# Interface edits in an antibody Fv against a nuclear transport factor 2 family protein

The starting design was a 226-residue antibody Fv, modelled with CDR-H3 and CDR-L2 resting against a helix and an adjacent loop of a nuclear transport factor 2 family protein from Phenylobacterium. Nothing was measured experimentally; all structures and binding effects were computed.

Target sequence: MSRAEIVRAYLKAIEDRGDSLGCFAEDAVQEEFPNALVPTGARRTLADLREAAERGQGVLRSETYEVINLLESGNVVAAEVLWRGVLAVPLRSLQPGDAMKARFAVFFEFEGDKIRRQRNYDCFEPF

Starting design: VH: QVQLVQSGAEVKKPGASVKVSCKASGYTFIGSYIHWVRQAPGQGLEWMGYIDGTNGETKYNEKFRGKATMTSDTSASTAYMELSSLRSDDTAVYYCARSMRFLLVIFYWGQGTTVTVSS VL: DIVMTQSPSTLSASVGDRVTITCKASQDIGNDLAWYQQKPGKAPKLLISDFFGLISGVPSRFSGSGSGTEFTLTISSLQPDDFATYFCQQLKSSSVTFGQGTKLEIK

Co-folded model of the target and the binder:
């Protein structure tokens, strides 16, 4: 499986509520930079990613990741994603059933066939 | 639109049992935790436990293990909480409350069921 | 269990006052806290959590702050409708715990 294929499978697993964390190294770190949903950003270990994935399943009725651009160079994959999440709960001014929308830029740094570092730049539409 | 509707008030004698129902409308139990919370007269909120609406698994506050039994009927979108061996200090309002699965913040509360235990 | 301790237990205030209610956790809970309002004879109502913000329909005079072990609920200009009991809830552990409550009374 190419690193690009691994990234596509990761995003699909999130959509499908499947095992999305198998592609990460045990010492992987995800960094989410400050954005409209998470104003202070976050730094997540693999254990934190597991908790975040579960919380996302509680917050969202469904979500989609449309990959519009995918670039691979050496051990780095960069993905440009159109994201849409349908809320299961109220959030800020939004109600259950409302959609959140964002454009994501995501950088994945690999060690072998495992993601070692991930950086997220999430540009949300206003909500 | 989302409602939790509980069964009516109950008056019981010491030693009896009571079963409180909590019917959900506007959604299914799938993807929810249904919590039970008690409030004795003039007192605060005391969490009793939850049942996972997806798989029926329960988590109890140890204080209520053996006293309370939580069950659900997914096809009826109804949760139940049974109290056994009632004593006068079981007199309280009992709330069902909904959080989403894997979240603990409670977005919706039932209206409460008053259980009075007196001789 | 994570013990949640509210202060004060009772607070007397007048319409227009700025009031502050404190909730302390027995261990670090990050930002994982929610606040509820309960009026006599009624079920609690969610007001605020960190991630979900101020819940739709809750007046903007309500705000929450804090992290780690100490959290506050502030009402910037008290209104008649705000006289109620307020509870905090930690969201860190699935063994759910509430603060003992703060009763806000008219002075």
């Amino acid at each position: 499986m190419s690193r690009a294929e691994i990234v596509r499978a990761y995003l699909k697993a999130i959509e499908d509520r499947g095992d999305s964390l198998g592609c990460f190294a045990e010492d992987a770190v995800q960094e989410e930079f400050p954005n409209a949903l998470v104003p202070t950003g976050a730094r997540r270990t693999l254990a934190d990613l597991r908790e975040a994935a579960e919380r996302g399943q509680g917050v969202l009725r469904s979500e989609t990741y449309e990959v519009i651009n995918l670039l691979e160079s050496g051990n780095v994959v960069a993905a440009e994603v159109l994201w849409r999440g349908v809320l299961a709960v109220p959030l800020r001014s939004l109600q259950p059933g409302d959609a959140m929308k964002a454009r994501f830029a995501v950088f994945f740094e690999f060690e072998g066939d495992k993601i070692r570092r991930q950086r997220n730049y999430d540009c949300f539409e206003p909500f | 639109q989302v409602q939790l509707v509980q069964s009516g008030a109950e008056v019981k004698k010491p030693g009896a049992s009571v079963k409180v129902s909590c019917k959900a409308s506007g959604y299914t139990f799938i993807g929810s935790y249904i919590h039970w919370v008690r409030q004795a007269p003039g007192q605060g909120l005391e969490w009793m436990g939850y049942i996972d609406g997806t798989n029926g698994e329960t988590k109890y506050n140890e204080k209520f293990r053996g006293k309370a039994t939580m069950t659900s009927d997914t096809s009826a979108s109804t949760a139940y909480m049974e109290l056994s061996s009632l004593r006068s200090d079981d007199t309280a309002v009992y709330y069902c409350a909904r959080s989403m699965r894997f979240l603990l913040v409670i977005f919706y509360w039932g209206q409460g069921t008053t259980v009075t235990v007196s001789s | 269990d994570i013990v949640m301790t509210q202060s004060p237990s009772t607070l007397s205030a007048s319409v227009g006052d700025r009031v502050t209610i404190t909730c302390k956790a027995s261990q670090d809970i990050g930002n994982d806290l929610a606040w509820y309002q309960q009026k006599p004879g009624k079920a609690p109502k969610l007001l605020i959590s960190d991630f979900f913000g101020l819940i739709s329909g809750v007046p903007s005079r309500f705000s929450g702050s804090g992290s780690g072990t100490e959290f506050t609920l502030t009402i910037s200009s008290l209104q008649p409708d705000d006289f109620a009991t307020y509870f905090c809830q930690q969201l860190k552990s699935s063994s759910v715990t509430f603060g003992q409550g703060t009763k806000l009374e008219i002075k």

Numbering was sequential along each chain, not by an antibody scheme. On the target helix, VH F102 lay against E54 and Q57, VH L103 against R55, G58 and V59, and VL D32 formed a salt bridge with R55. VH M100 spanned target G58 and V89, while VH F107 covered V89 and P90 of the target loop. VL F51 and F52 together met target L37, V59, V89 and L91. Hydrogen bonds joined the backbones of VL F52 and target R92, and linked VL S56 to target Q95.

Each candidate was compared with the parent sequence, meaning the best design up to that point.

## The phenylalanines and the edge of CDR-L2

With VH F102M+F107S and VL F52W, predicted binding was severely impaired. The three phenylalanines had covered both helix and loop, and the candidate could not be placed reliably. Lost aromatic packing or crowding by tryptophan may have contributed, but the edits were not separated.

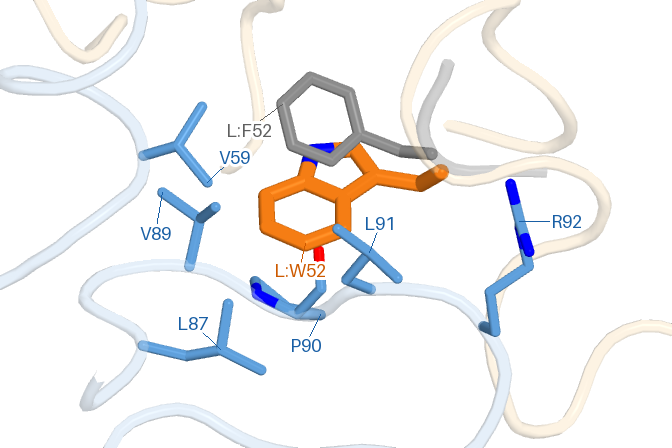
VL F52W laid onto the parent pose near target V59, V89, L91 and R92, with the old side chain gray, the new one orange and target residues blue. In every panel, a dashed line is a polar contact in that particular model; only those that persist from model to model count as bonds in the text.

For VH F102S and VL G53Q, the computed change was a large decrease in binding. No dependable pose emerged. Serine removed the ring that had met target E54 and Q57, and glutamine added bulk where VL G53 had grazed target R92. Either could have been costly.

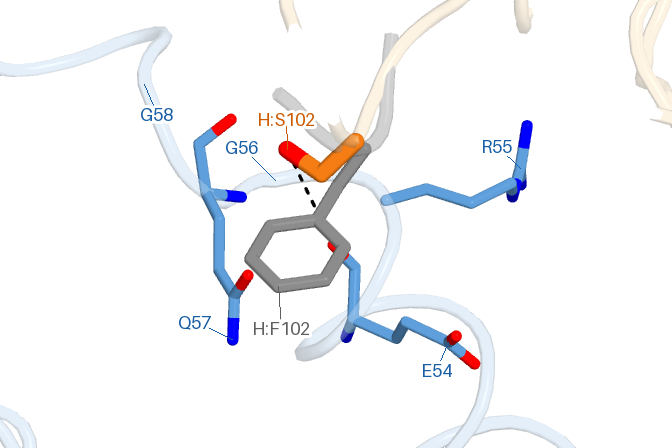
VH F102S beside target E54, R55 and Q57.

VL S56D, compared with the parent sequence, produced much looser predicted binding. Serine had hydrogen-bonded to target Q95, whereas the aspartate candidate had no trustworthy placement. The site may need a hydroxyl donor, or may tolerate negative charge poorly. The starting design remained the parent sequence.

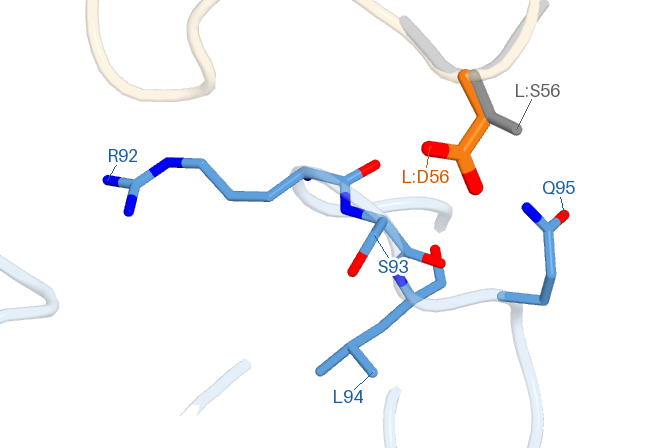
VL S56D laid onto the parent pose near target R92 to Q95.

## Heavy-chain positions along the target helix

VH M100P+F102K made the modelled hold on the target much tighter. Proline kept the contact with target G58 and exchanged V89 for V59. Lysine lay along target E54 and R55 and formed a salt bridge with E54, which phenylalanine could not do. VL I55 also gained contact with target P90, although VH L103 lost target G58 and V59 and VL D32 lost its salt bridge. Charge pairing and a stiffer CDR-H3 plausibly outweighed those losses. Both edits were carried forward.

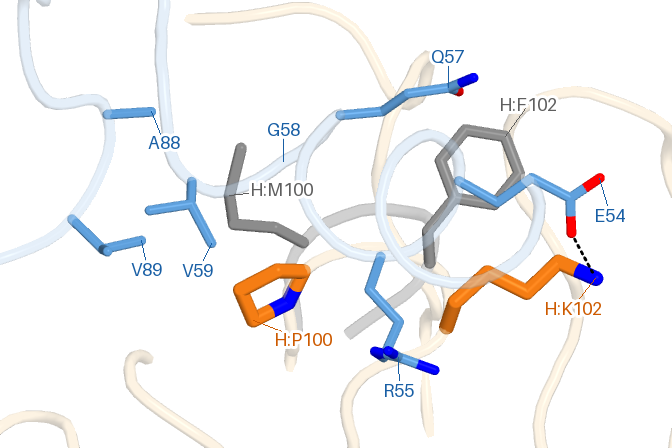
VH M100P+F102K near target E54, R55, G58 and V59.

Under VH G31Y+R101S and VL V96L, the predicted interface became stronger. Tyrosine settled against target Q57, which glycine had only brushed, and VH Y108 gained a hydrogen bond to the backbone of target A88. VH position 101 stayed at the margin of the helix, and VL position 96 had no persistent target contact before or after. The added packing may have helped, though no edit was isolated. All three entered the parent sequence.

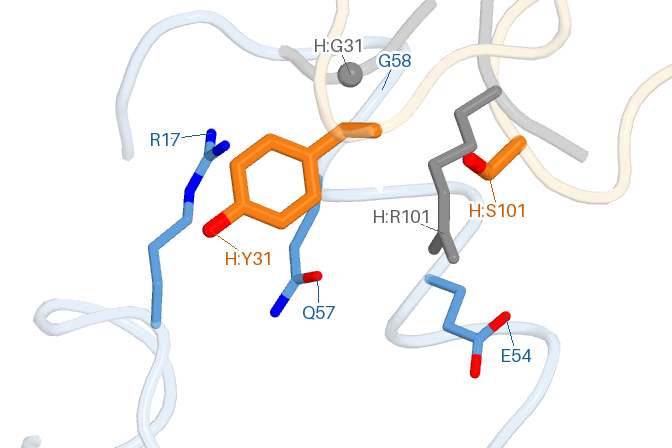
VH G31Y+R101S near target R17, E54, Q57 and G58.

The candidate with VH P100H and VL G53N was greatly impaired in predicted binding. Proline had fitted against target G58 and V59, and VL G53 had lain at the fringe of target R92. With no reliable new pose, crowding or altered loop shape could only be inferred.

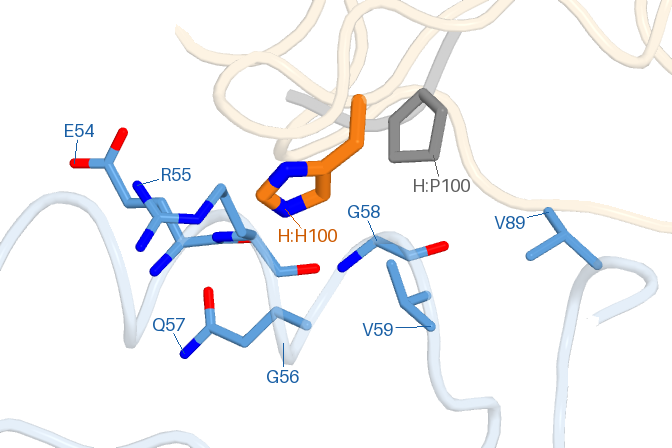
VH P100H laid onto the parent pose near target G58, V59 and V89.

For VH Y27N+S101K+K102Y, the computed change in binding was negligible. The salt bridge to target E54 passed from VH position 102 to the new VH K101, while VH Y102 contacted target E51 and E54 and hydrogen-bonded to E54. VH position 27 stayed peripheral, and VL F52 lost contact with target V89. Relocating the positive charge may have compensated for its removal. The parent sequence was retained.

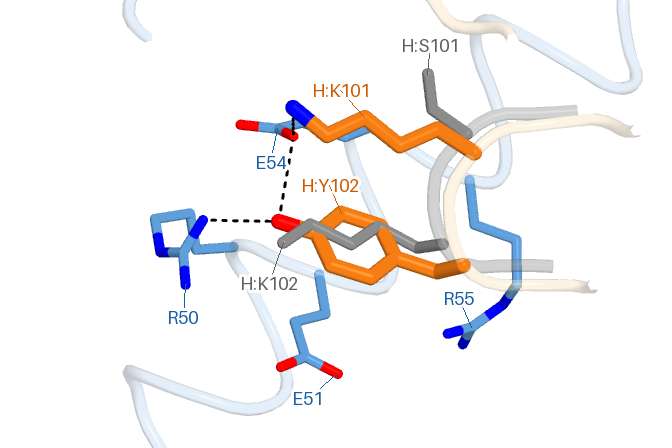
VH S101K+K102Y near target E51, E54 and R55.

VH P100V alone produced far looser predicted binding. Valine touched target G58 but no longer V59. VH K102 lost its packing against target E54, and VH Y108 its hydrogen bond to target A88. New contacts from VH Y31, VL F51 and VL S56 did not compensate. Since the two side chains are similar in size, proline's backbone constraint probably helped position the loop.

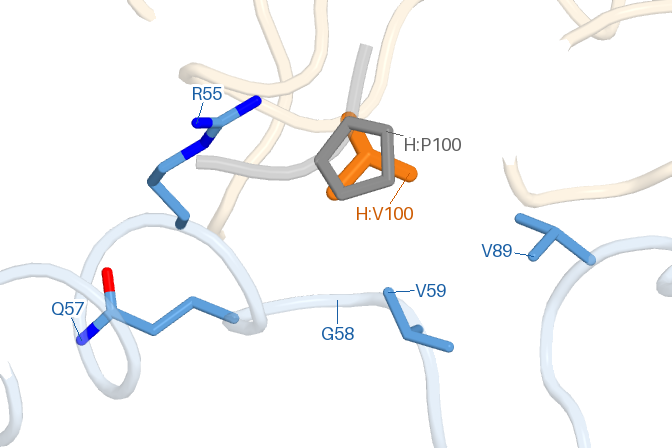
VH P100V near target G58, V59 and V89.

VH K102R+V105I+I106L loosened the modelled hold sharply. Arginine preserved lysine's contacts, including the salt bridge to target E54, and VH positions 105 and 106 had no steady target contact in either form. VH L103 lost its packing against target R55, but the contacts did not readily explain so large a decline.

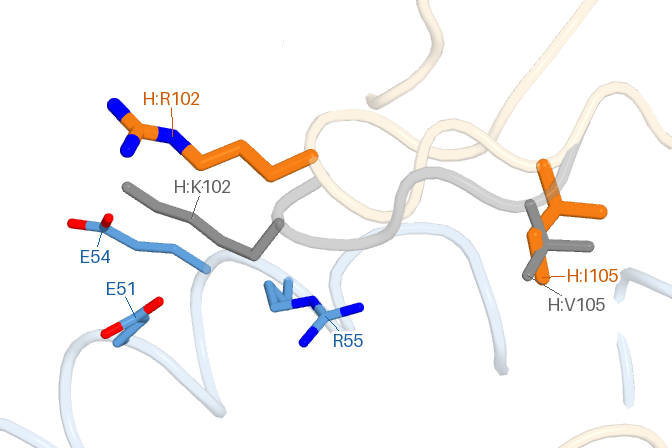
VH K102R+V105I with target E51, E54 and R55.

## Contacts across the helix and the adjacent loop

Under VH Y31G+K102T and VL F52N, the predicted interface became much weaker. The candidate lacked a credible pose. It had given up the ring against target Q57, the charge paired with target E54 and the aromatic cover of target V59, V89 and L91, any of which could have mattered.

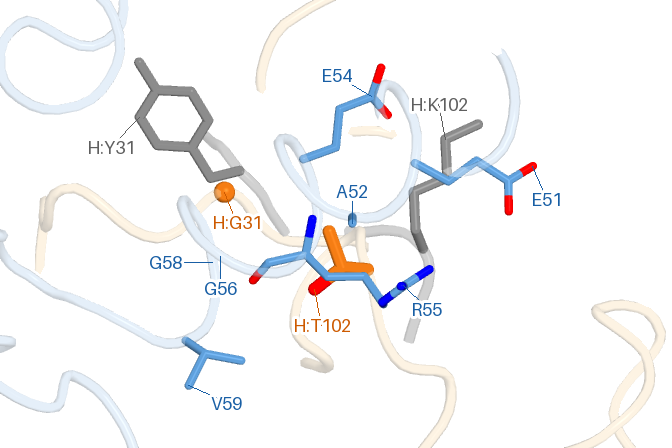
VH Y31G+K102T laid onto the parent pose near target E54, R55 and G58.

With VH S101A+F107V and VL I55E, expected binding was heavily impaired. New contacts could not be assigned with confidence. VH S101 had only skimmed the helix, but VH F107 had covered target V89 and P90, and VL I55 had also met P90. A smaller side chain and a carboxylate probably suited this nonpolar patch poorly.

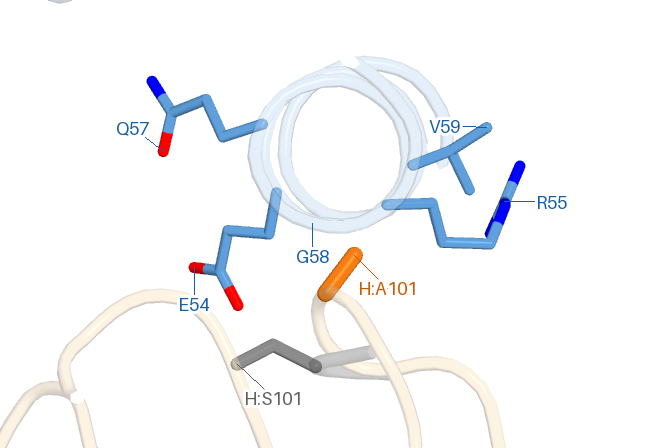
VH S101A laid onto the parent pose near target E54 and R55.

For VH Y108V and VL L54E+I55W, the prediction was a steep fall in binding. The pose was unresolved. Valine lacked the hydroxyl with which tyrosine could bond to the backbone of target A88, glutamate introduced charge near target R92, and tryptophan may have been too bulky beside target P90. Their separate effects were unknown.

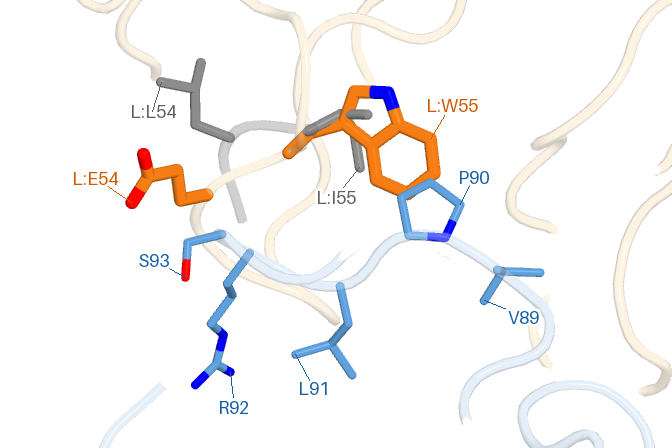
VL L54E+I55W laid onto the parent pose near target P90, L91 and R92.

VH S101W+F107S gave much looser computed binding than the parent sequence. No convincing placement was found. Tryptophan added bulk beside target E54 and R55, and serine removed the ring over target V89 and P90. Every candidate replacing VH F107 had fared badly, suggesting that the ring mattered, although each carried other edits.

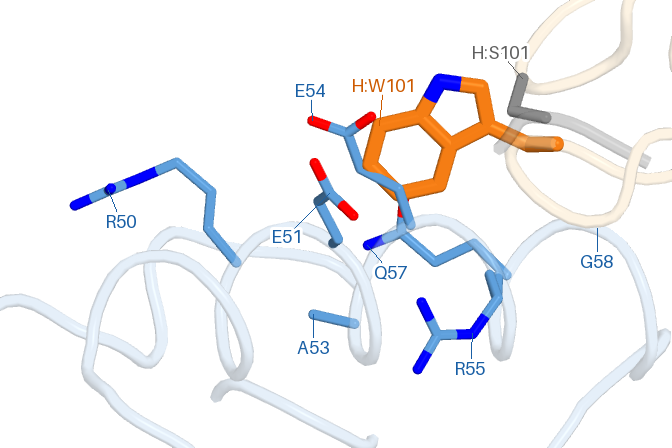
VH S101W laid onto the parent pose near target E54, R55 and Q57.

VH S101R tightened the predicted hold on the target. Where serine had scarcely reached target E54 and R55, arginine formed a salt bridge with E54 alongside that of VH K102. This restored the starting residue, which had originally made only glancing contact, so its value apparently depended on the surrounding edits. It also suggested that the earlier gain had come despite VH R101S. The edit was carried forward.

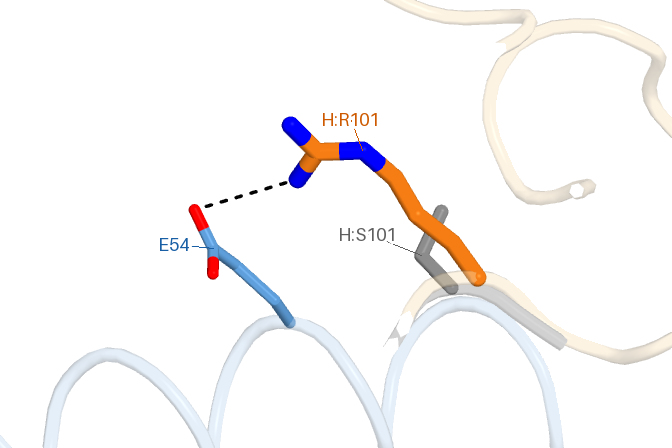
VH S101R beside target E54.

Under VH Y27M and VL G53Y, the modelled interface became far weaker. In the updated parent sequence, the once peripheral VH Y27 hydrogen-bonded to the backbone of target G58 and lay against G58, A88 and V89. The candidate had no reliable pose. Methionine offered neither ring nor hydroxyl, and tyrosine near target R92 may have strained a position suited to glycine. Neither edit was kept.

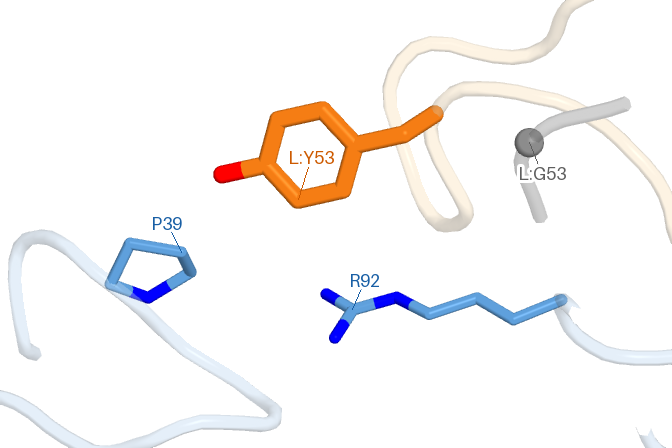
VL G53Y near target P39 and R92.

## The assembled interface

The best design carried VH G31Y+M100P+F102K and VL V96L. It had a confidently modelled interface and far better predicted binding than the starting design.

Final sequence: VH: QVQLVQSGAEVKKPGASVKVSCKASGYTFIYSYIHWVRQAPGQGLEWMGYIDGTNGETKYNEKFRGKATMTSDTSASTAYMELSSLRSDDTAVYYCARSPRKLLVIFYWGQGTTVTVSS VL: DIVMTQSPSTLSASVGDRVTITCKASQDIGNDLAWYQQKPGKAPKLLISDFFGLISGVPSRFSGSGSGTEFTLTISSLQPDDFATYFCQQLKSSSLTFGQGTKLEIK

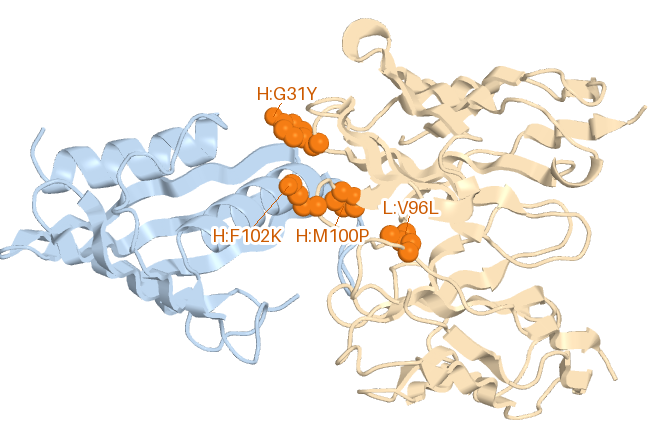
The whole final complex, with the target pale blue, the binder pale orange and side chains differing from the start as orange spheres.

Along the target helix, the predictions favored positive side chains, VH R101 and K102, facing E54, with VH P100 against G58 and V59. Tyrosines at VH positions 27, 31 and 108 supplied surrounding packing and hydrogen bonds. On the nonpolar surface formed by target L37, V59, V89, P90 and L91, they favored keeping VH F107 and VL F51, F52 and I55, bordered by the hydroxyl of VL S56 at target Q95.

The clearest choices to avoid, each isolated by a single edit, were valine at VH 100, aspartate at VL 56 and, less severely, serine at VH 101. Combined edits also argued, with less certainty, against replacing the aromatic residues over the target loop, enlarging VL G53 or placing charge or extra bulk at VL 55.